Q: What surface of the target does this binder cover?

A: The target is a DUF1934 domain-containing protein from Youngiibacter. The binder, a 75-residue minibinder, covers a stretch of its strands and neighboring loops, where hydrophobic side chains mix with polar ones. The structures here are computed, so every effect on binding is a prediction rather than a measurement.

Q: The target sequence is: MGKATIYIINKKPDEEPIEVVYKGSYSEGKEHSVVEYDESDLTGMEGIRTRINIYPDHMEIVRTGNLNARLKFKEGYIDSILYKMQYGTIAMEVSTEKLDIRKVENGYDILVRYDLEVKGDYKDKNDMSIRIVKS

The starting binder is: SEEEEFLKWANKFIEKLDIMIKNISSPERKERGKELKEEFKEAAKQLDPEEAIDLIAKIIVEFSDYILSRPINLN

Folding the sequences together gives this model.
Amino acid sequence: MGKATIYIINKKPDEEPIEVVYKGSYSEGKEHSVVEYDESDLTGMEGIRTRINIYPDHMEIVRTGNLNARLKFKEGYIDSILYKMQYGTIAMEVSTEKLDIRKVENGYDILVRYDLEVKGDYKDKNDMSIRIVKS
Amino acid sequence: SEEEEFLKWANKFIEKLDIMIKNISSPERKERGKELKEEFKEAAKQLDPEEAIDLIAKIIVEFSDYILSRPINLN
């Protein structure tokens, strides 16, 4: 229905934050809000549409098109993700340590702290903020 | 051939790595990205898909701040 600007900031400990800005659409339902935007070829993501489903206590990031993936963030939740490729599969876990979803006057302020792990091999911490500003 | 198809697949991933590396502002992290890219290229030259996939996993975790806001298309 309406238009929105989506600011996504990703940060690792002791690193500079990385900001990406999208122009997209916003709709507010009774149970949750939906934000949608197209990825761009500047990020290597041409042909992918991203939808963020925002609930009071969790959110989902859903990507469709040339990539299809679903990632759930909920405090204390471990989401298991399979990246299937032509020559192998990577099994990953996304563990949400902290999630703060705040509905504000003109959109949302969302803060997520999570761990990304490939079992037995690699693990790292990430902070992500998502600010949605309705136009 | 199977070798040609594997190298074609690997080269597509290298192109996406180049885009990611171009966007890295930290000189130390940009150099780290280049190091991992070269390791991936070497695994591809050795026709070693297991090592190539392991390096992709390493890159995804180590550079998740770039990748999860801009996921690499792996298909």
């Amino acid at each position: 229905m309406g238009k929105a600007t989506i600011y996504i900031i990703n940060k690792k400990p002791d690193e500079e934050p990385i900001e990406v800005v999208y122009k997209g659409s916003y709709s507010e339902g009774k149970e949750h809000s939906v934000v949608e935007y197209d990825e761009s070829d500047l990020t290597g993501m041409e042909g992918i549409r991203t939808r963020i489903n925002i609930y009071p206590d969790h959110m989902e990031i859903v990507r469709t098109g040339n990539l299809n993936a679903r990632l759930k963030f909920k405090e204390g939740y471990i989401d298991s993700i399979l990246y299937k490729m032509q020559y192998g599969t990577i099994a990953m876990e996304v563990s949400t340590e902290k999630l703060d979803i705040r509905k504000v006057e003109n959109g949302y302020d969302i803060l997520v702290r999570y761990d990304l792990e490939v079992k037995g091999d690699y693990k790292d911490k990430n902070d992500m903020s998502i600010r949605i500003v309705k136009s | 051939s199977e070798e040609e198809e594997f190298l074609k697949w690997a080269n597509k991933f290298i192109e996406k790595l180049d885009i990611m590396i171009k966007n890295i502002s930290s000189p130390e992290r940009k150099e780290r990205g280049k190091e991992l890219k070269e390791e991936f290229k070497e695994a591809a030259k050795q026709l070693d898909p297991e090592e190539a996939i392991d390096l992709i996993a390493k890159i995804i975790v180590e550079f998740s701040d770039y990748i999860l806001s801009r996921p690499i298309n792996l298909n």

The first design combines L68M, S69A and L74F. In the binder's third helix, L68 rests on target Y114, and S69 hydrogen-bonds to target N10 and Y22. In its tail, L74 touches target Y83 and M85. Does the set help, hurt or do nothing?

A: It is predicted to help and becomes the running best. M68 lies against target L71 and makes a backbone hydrogen bond to target R63. A69 keeps the bond to Y22, and F74 adds a backbone bond to Y83 while still touching it. The helix end and tail may sit better, but no single mutation can take the credit.

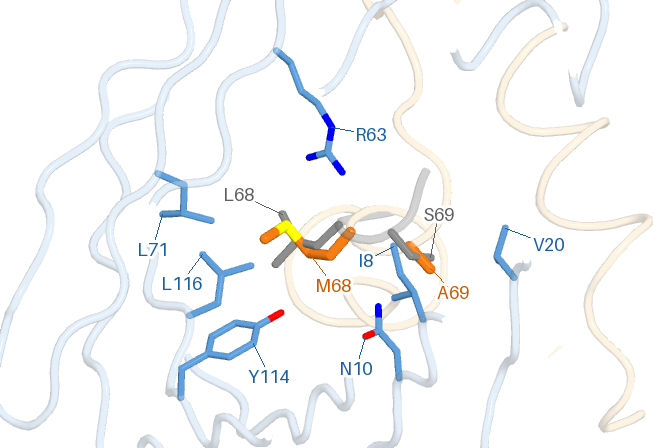
S69A and L68M near target N10, V20, R63, L71 and Y114, with old side chains gray, new ones orange and target residues blue. Here and below, any dashes link polar atoms that lie close in one sampled model; the text goes by what most predictions agree on, which may be fewer bonds.

Q: Binder I60, in the third helix, now touches target Y83. What would you expect from I60F?

A: Weaker binding, likely, so I60 stays. The ring reaches target I90 and M92 as well as Y83. That looks like a good hydrophobic match, and the contacts don't explain the loss.

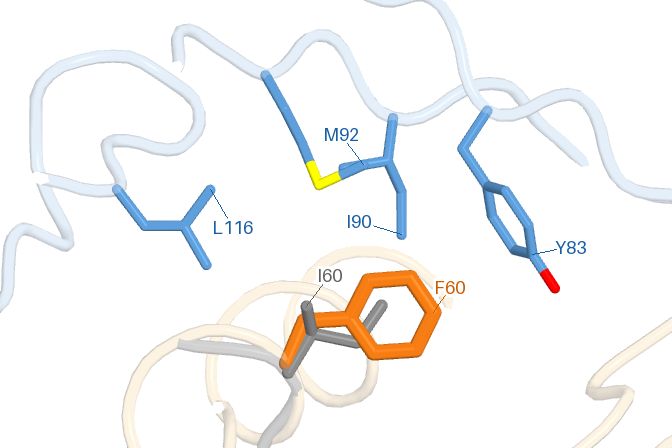
I60F with target Y83, I90, M92 and L116.

Q: Binder R29, in the second helix, leans on target E15. Does R29K make the binder stickier?

A: Yes, it is predicted to be stickier, and K29 joins the running best. Lysine forms a salt bridge with E15. Both side chains are positive, so the gain probably comes from placing the charge better.

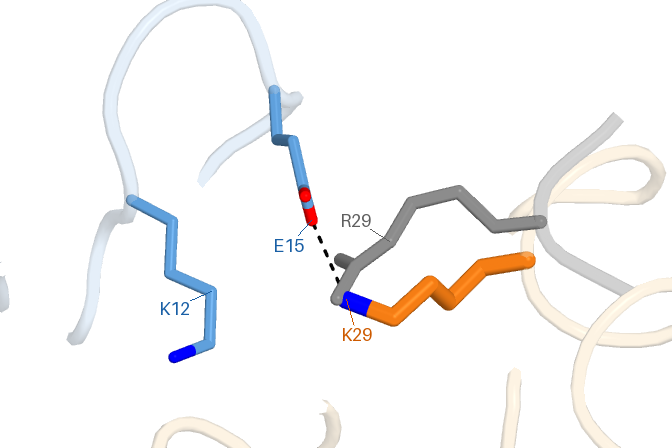
R29K with target K12 and E15.

Q: Binder R70, at the start of the tail, lies on target V20 and M45. Would R70Y hurt?

A: Yes, it's predicted to hurt, and it is dropped. Tyrosine touches target V20 and T43, while binder N75 loses its hold on target K84 and M85. A stiff ring may suit the tail less than flexible, positive arginine.

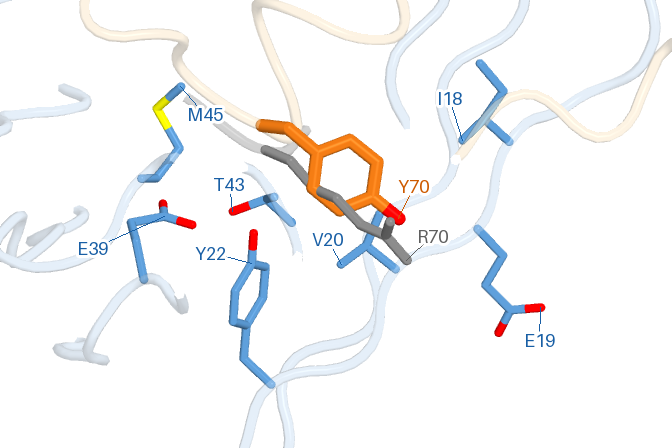
R70Y with target V20, E39, T43 and M45.

Q: Take W9H, M68F and R70E together. Binder W9, in the first helix, rests on target Y87, M68 on target L71 and R63, and R70 on target V20 and M45. Which binds more tightly, this design or the running best?

A: The running best, by a large predicted margin. H9 touches target Q86 instead, F68 keeps methionine's partners, and E70 finds no lasting contact. Shrinking the ring at 9 and reversing the charge at 70 could both be costly, but their effects can't be separated.

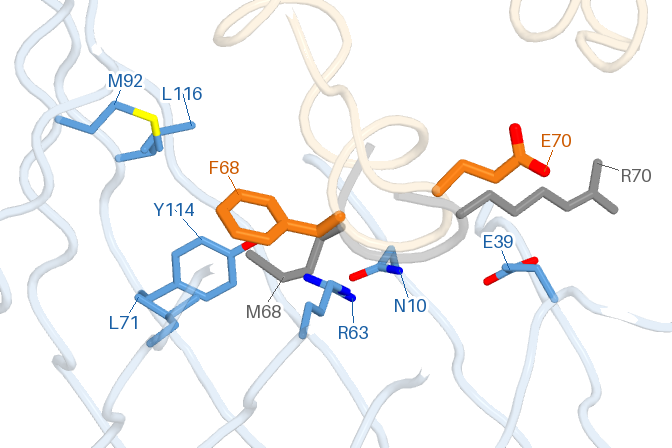
M68F and R70E with target E39, R63, L71 and Y114.

Q: Binder I53, in the third helix, nestles against target M85, Y87, G88 and I90. In the tail, R70 covers target V20 and M45, and N73 bonds to the backbone of target N66 and touches L67. How do you rate I53V with R70Y and N73P?

A: The set hurts in the prediction and is discarded. V53 keeps the same neighbors, Y70 touches target V20 and T43, and P73 meets target M45, I48 and N66. The tail's hydrogen bonds to target N66, Y83 and K84 disappear, which may be the cost. Since R70Y also loses alone, the other mutations are hard to judge.

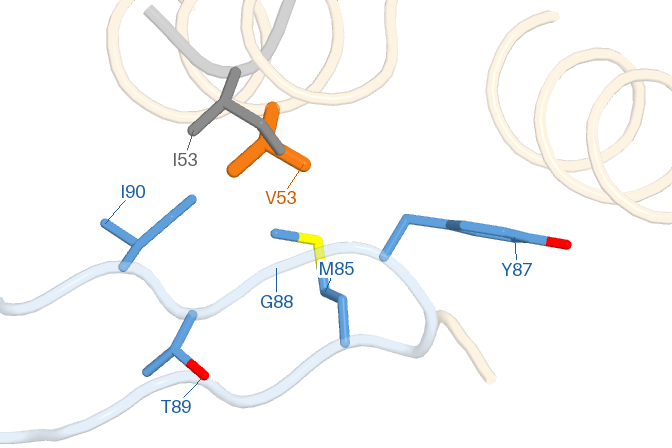
I53V with target M85, Y87, G88 and I90.

Q: In the binder's third helix, V61 contacts target L116 and Y122 through D124, with a backbone bond to target K12. D65 bonds to target N10 and touches K12 and I18, while A69 meets target V20 and Y22. What should V61L, D65V and A69I do together?

A: Expect much weaker binding, so none is kept. L61 gains target V118 and D121, V65 touches target N10 and I18, and I69 reaches target I8, N10 and V20. Their hydrogen bonds to K12, N10 and Y22 all vanish. Added bulk may push the helix out of place.

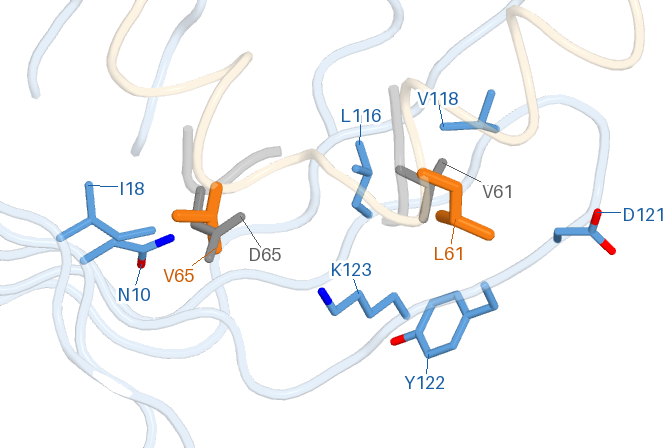
V61L and D65V with target N10, I18, L116, V118 and Y122.

Q: Binder F6, in the first helix, sits against target Y87 and shares a backbone hydrogen bond with it. Is F6E stickier?

A: No, it is modeled as less sticky, so F6 remains. Glutamate touches target Q86 and Y87, but the bond is gone, and the third helix loses some hydrophobic contacts. A charged side chain is probably a poor substitute for a ring beside this tyrosine.

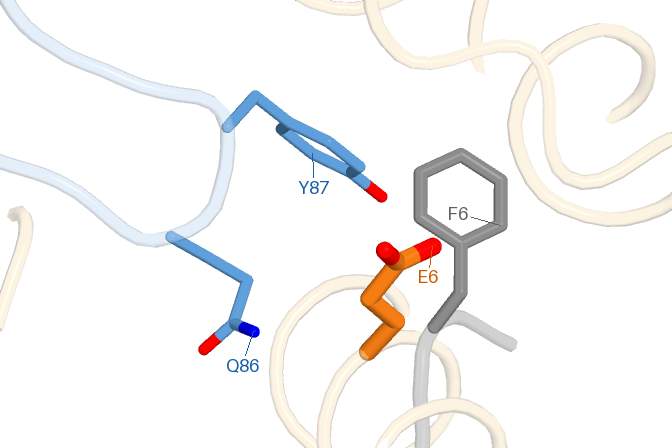
F6E with target Q86 and Y87.

Q: Would F6M, K29L and Y66W together hurt? Binder F6 holds target Y87, K29 pairs with target E15, and Y66, in the third helix, lies on target I18.

A: Yes, the predicted loss is large, and the running best stands. M6 and W66 keep their partners, but the hydrogen bond to Y87 goes, and L29 only grazes E15. Losing the salt bridge plausibly contributes, though this design doesn't isolate it.

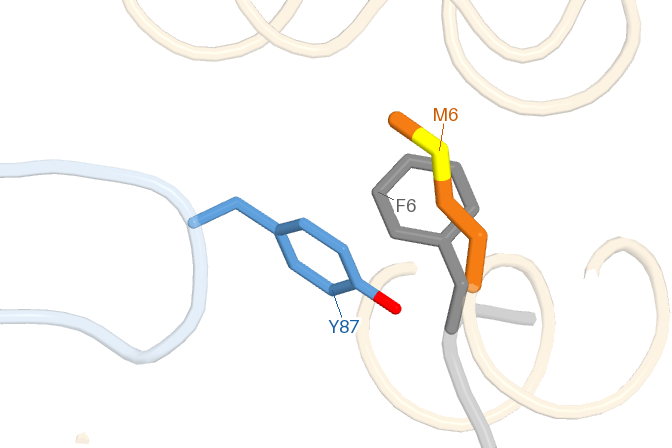
F6M with target Y87.

Q: Binder E28, in the second helix, has no regular target partner. A69 meets target V20 and Y22, and F74 makes a backbone bond to target Y83. How does a design with E28K, A69I and F74L compare with the running best?

A: The running best is predicted to bind more tightly. K28 also stays clear of the target, and I69 adds target I8, N10 and I18. L74 touches Y83 without the bond, and binder N75 lets go of target K84 and M85. A looser tail may outweigh the extra packing.

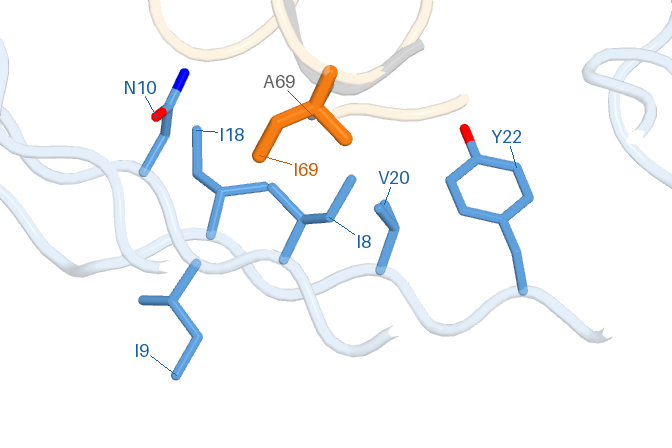
A69I with target I8, N10, I18, V20 and Y22.

Q: Binder F63, in the third helix, only brushes target K12. Is F63I helpful, harmful or neutral?

A: Very harmful, by prediction, so F63 stays. Isoleucine makes no consistent target contact, yet the binder shifts on the target, and binder A57 loses target I90 and V118. The ring probably supports the binder's own fold and so positions this helix.

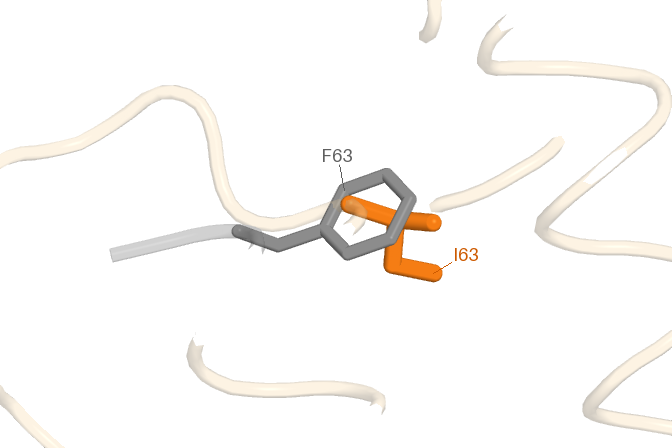
F63I, with no target residue close enough to be drawn.

Q: Binder E2, at the start of the first helix, hardly reaches target Y87. What do you expect from E2D?

A: Weaker binding, probably, so E2 is retained. Aspartate makes equally faint contact, while the distant tail loses some contact with target M45 and L67. Nothing local explains the result.

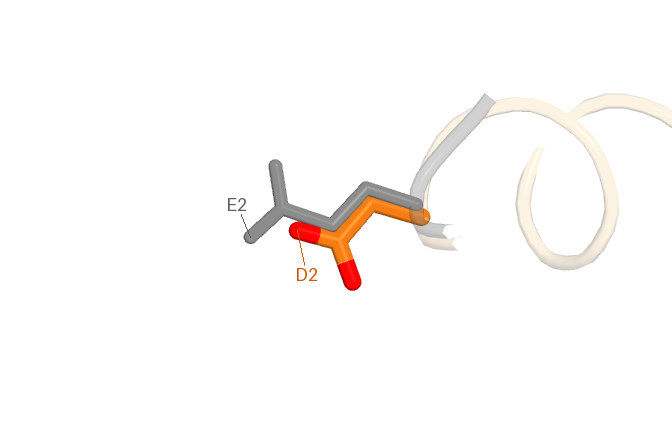
E2D, with no target residue near enough to show.

Q: Binder I60 still touches target Y83. With K29 now in place, does I60F make the binder stickier?

A: Yes, this time the prediction is stickier, and F60 enters the running best. The ring again spans target Y83, I90 and M92, plausibly filling that hydrophobic patch better. The two I60F designs differ only at position 29, and these contacts don't explain the reversal, so the benefit may depend on context.

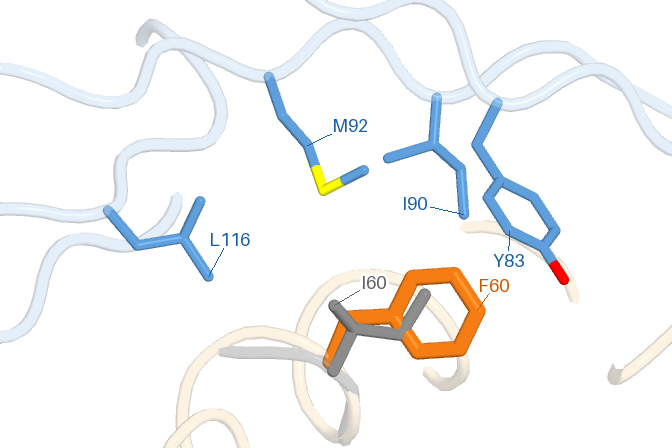
I60F beside target Y83, I90, M92 and L116.

Q: Binder P49, at the head of the third helix, touches target Y87. Would P49F hurt?

A: Yes, it is expected to, and it is left out. Phenylalanine finds no stable target contact. Compact proline probably fits beside Y87 better, and it is also well suited to starting a helix.

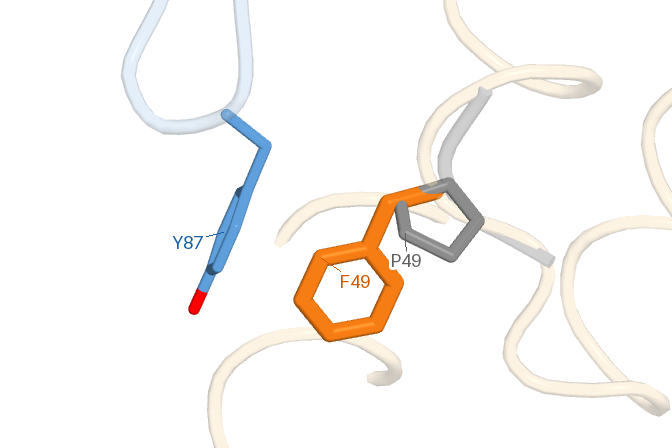
P49F with target Y87.

Q: Binder Y66 rests on target I18. Which binds more tightly, Y66L or the running best?

A: The running best, according to the prediction. Leucine still touches I18, though binder N75 slips off target M85. The broader tyrosine may cover I18 better, but the contacts offer little evidence.

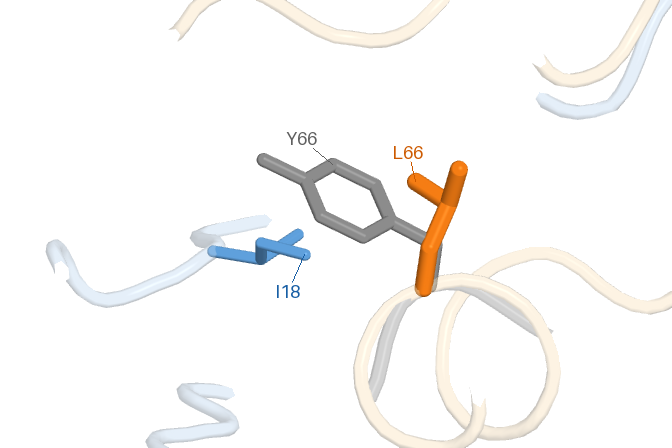
Y66L with target I18.

Q: Binder E5, in the first helix, skims target Y87. I53 sits against target M85, Y87, G88 and I90, and P71, in the tail, against target E39, I48 and R63. How would you rate E5V, I53W and P71T together?

A: They are predicted to hurt badly, and none is adopted. V5 packs against Y87, W53 keeps isoleucine's neighbors, and T71 hydrogen-bonds to E39 and R63. However, binder P49, A57 and V61 lose target Y87, I90 and L116, respectively. Tryptophan may wedge the helix away, though it isn't tested alone.

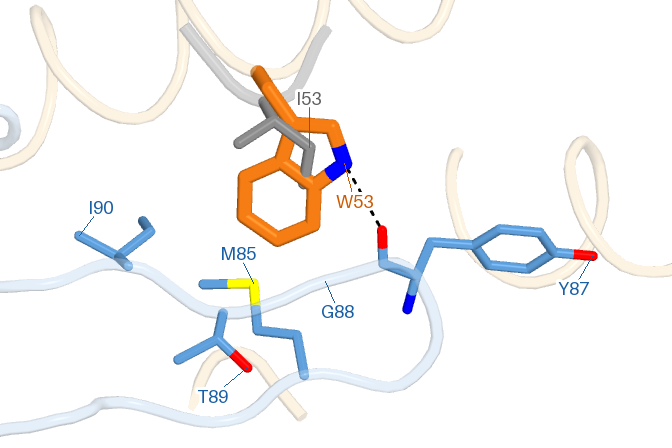
I53W with target M85, Y87, G88 and I90.

Q: Binder R70 still lies on target V20 and M45. What would you expect from R70Y with F60 present?

A: Expect weaker binding again, so R70 stays. Tyrosine spreads over target I18, V20, T43 and M45, but binder F60 loses target M92 and binder N75 loses target M85. The ring seems to gain local contact at the expense of fit elsewhere.

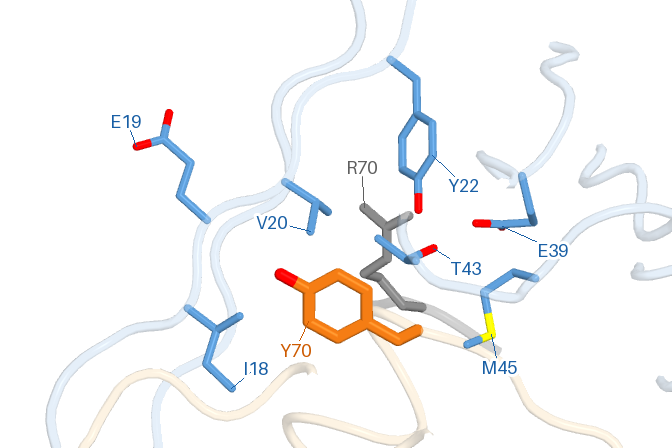
R70Y with target I18, V20, T43 and M45.

Q: Which design is best overall?

A: The one carrying R29K, I60F, L68M, S69A and L74F. It is predicted to bind far better than the start, with a confidently modeled interface.

Its sequence is: SEEEEFLKWANKFIEKLDIMIKNISSPEKKERGKELKEEFKEAAKQLDPEEAIDLIAKIFVEFSDYIMARPINFN

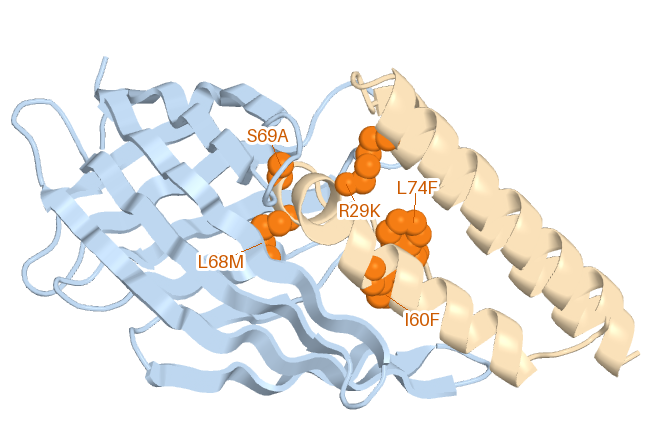
The whole final complex, with the target pale blue, the binder pale orange and the side chains that differ from the start as orange spheres.

Q: What does this target want from a binder?

A: The predictions favor a closely fitted, largely hydrophobic third helix. Binder I53, I56, A57, F60 and V61 cover target Y83, M85, I90, L116, V118 and Y122, although F60 wins only alongside K29. Binder S64 and D65 supply hydrogen bonds around target N10 and K12.

Around that center, they favor aromatic binder residues at 6 and 9 and proline at 49 beside target Y87, lysine at 29 facing target E15, and tyrosine at 66 over target I18. Binder M68, A69 and F74 are supported as a set, with arginine at 70 and a tail that hydrogen-bonds to target N66, Y83 and K84.

They argue against glutamate at binder position 6, tyrosine at 70, and replacing F63, however little it touches. Combinations that add bulk at 53, 61 or 69 also fare poorly. Extra contacts alone are no guide: a salt bridge from binder D54 to target K119 appears in every design with a large predicted loss, perhaps marking a displaced helix.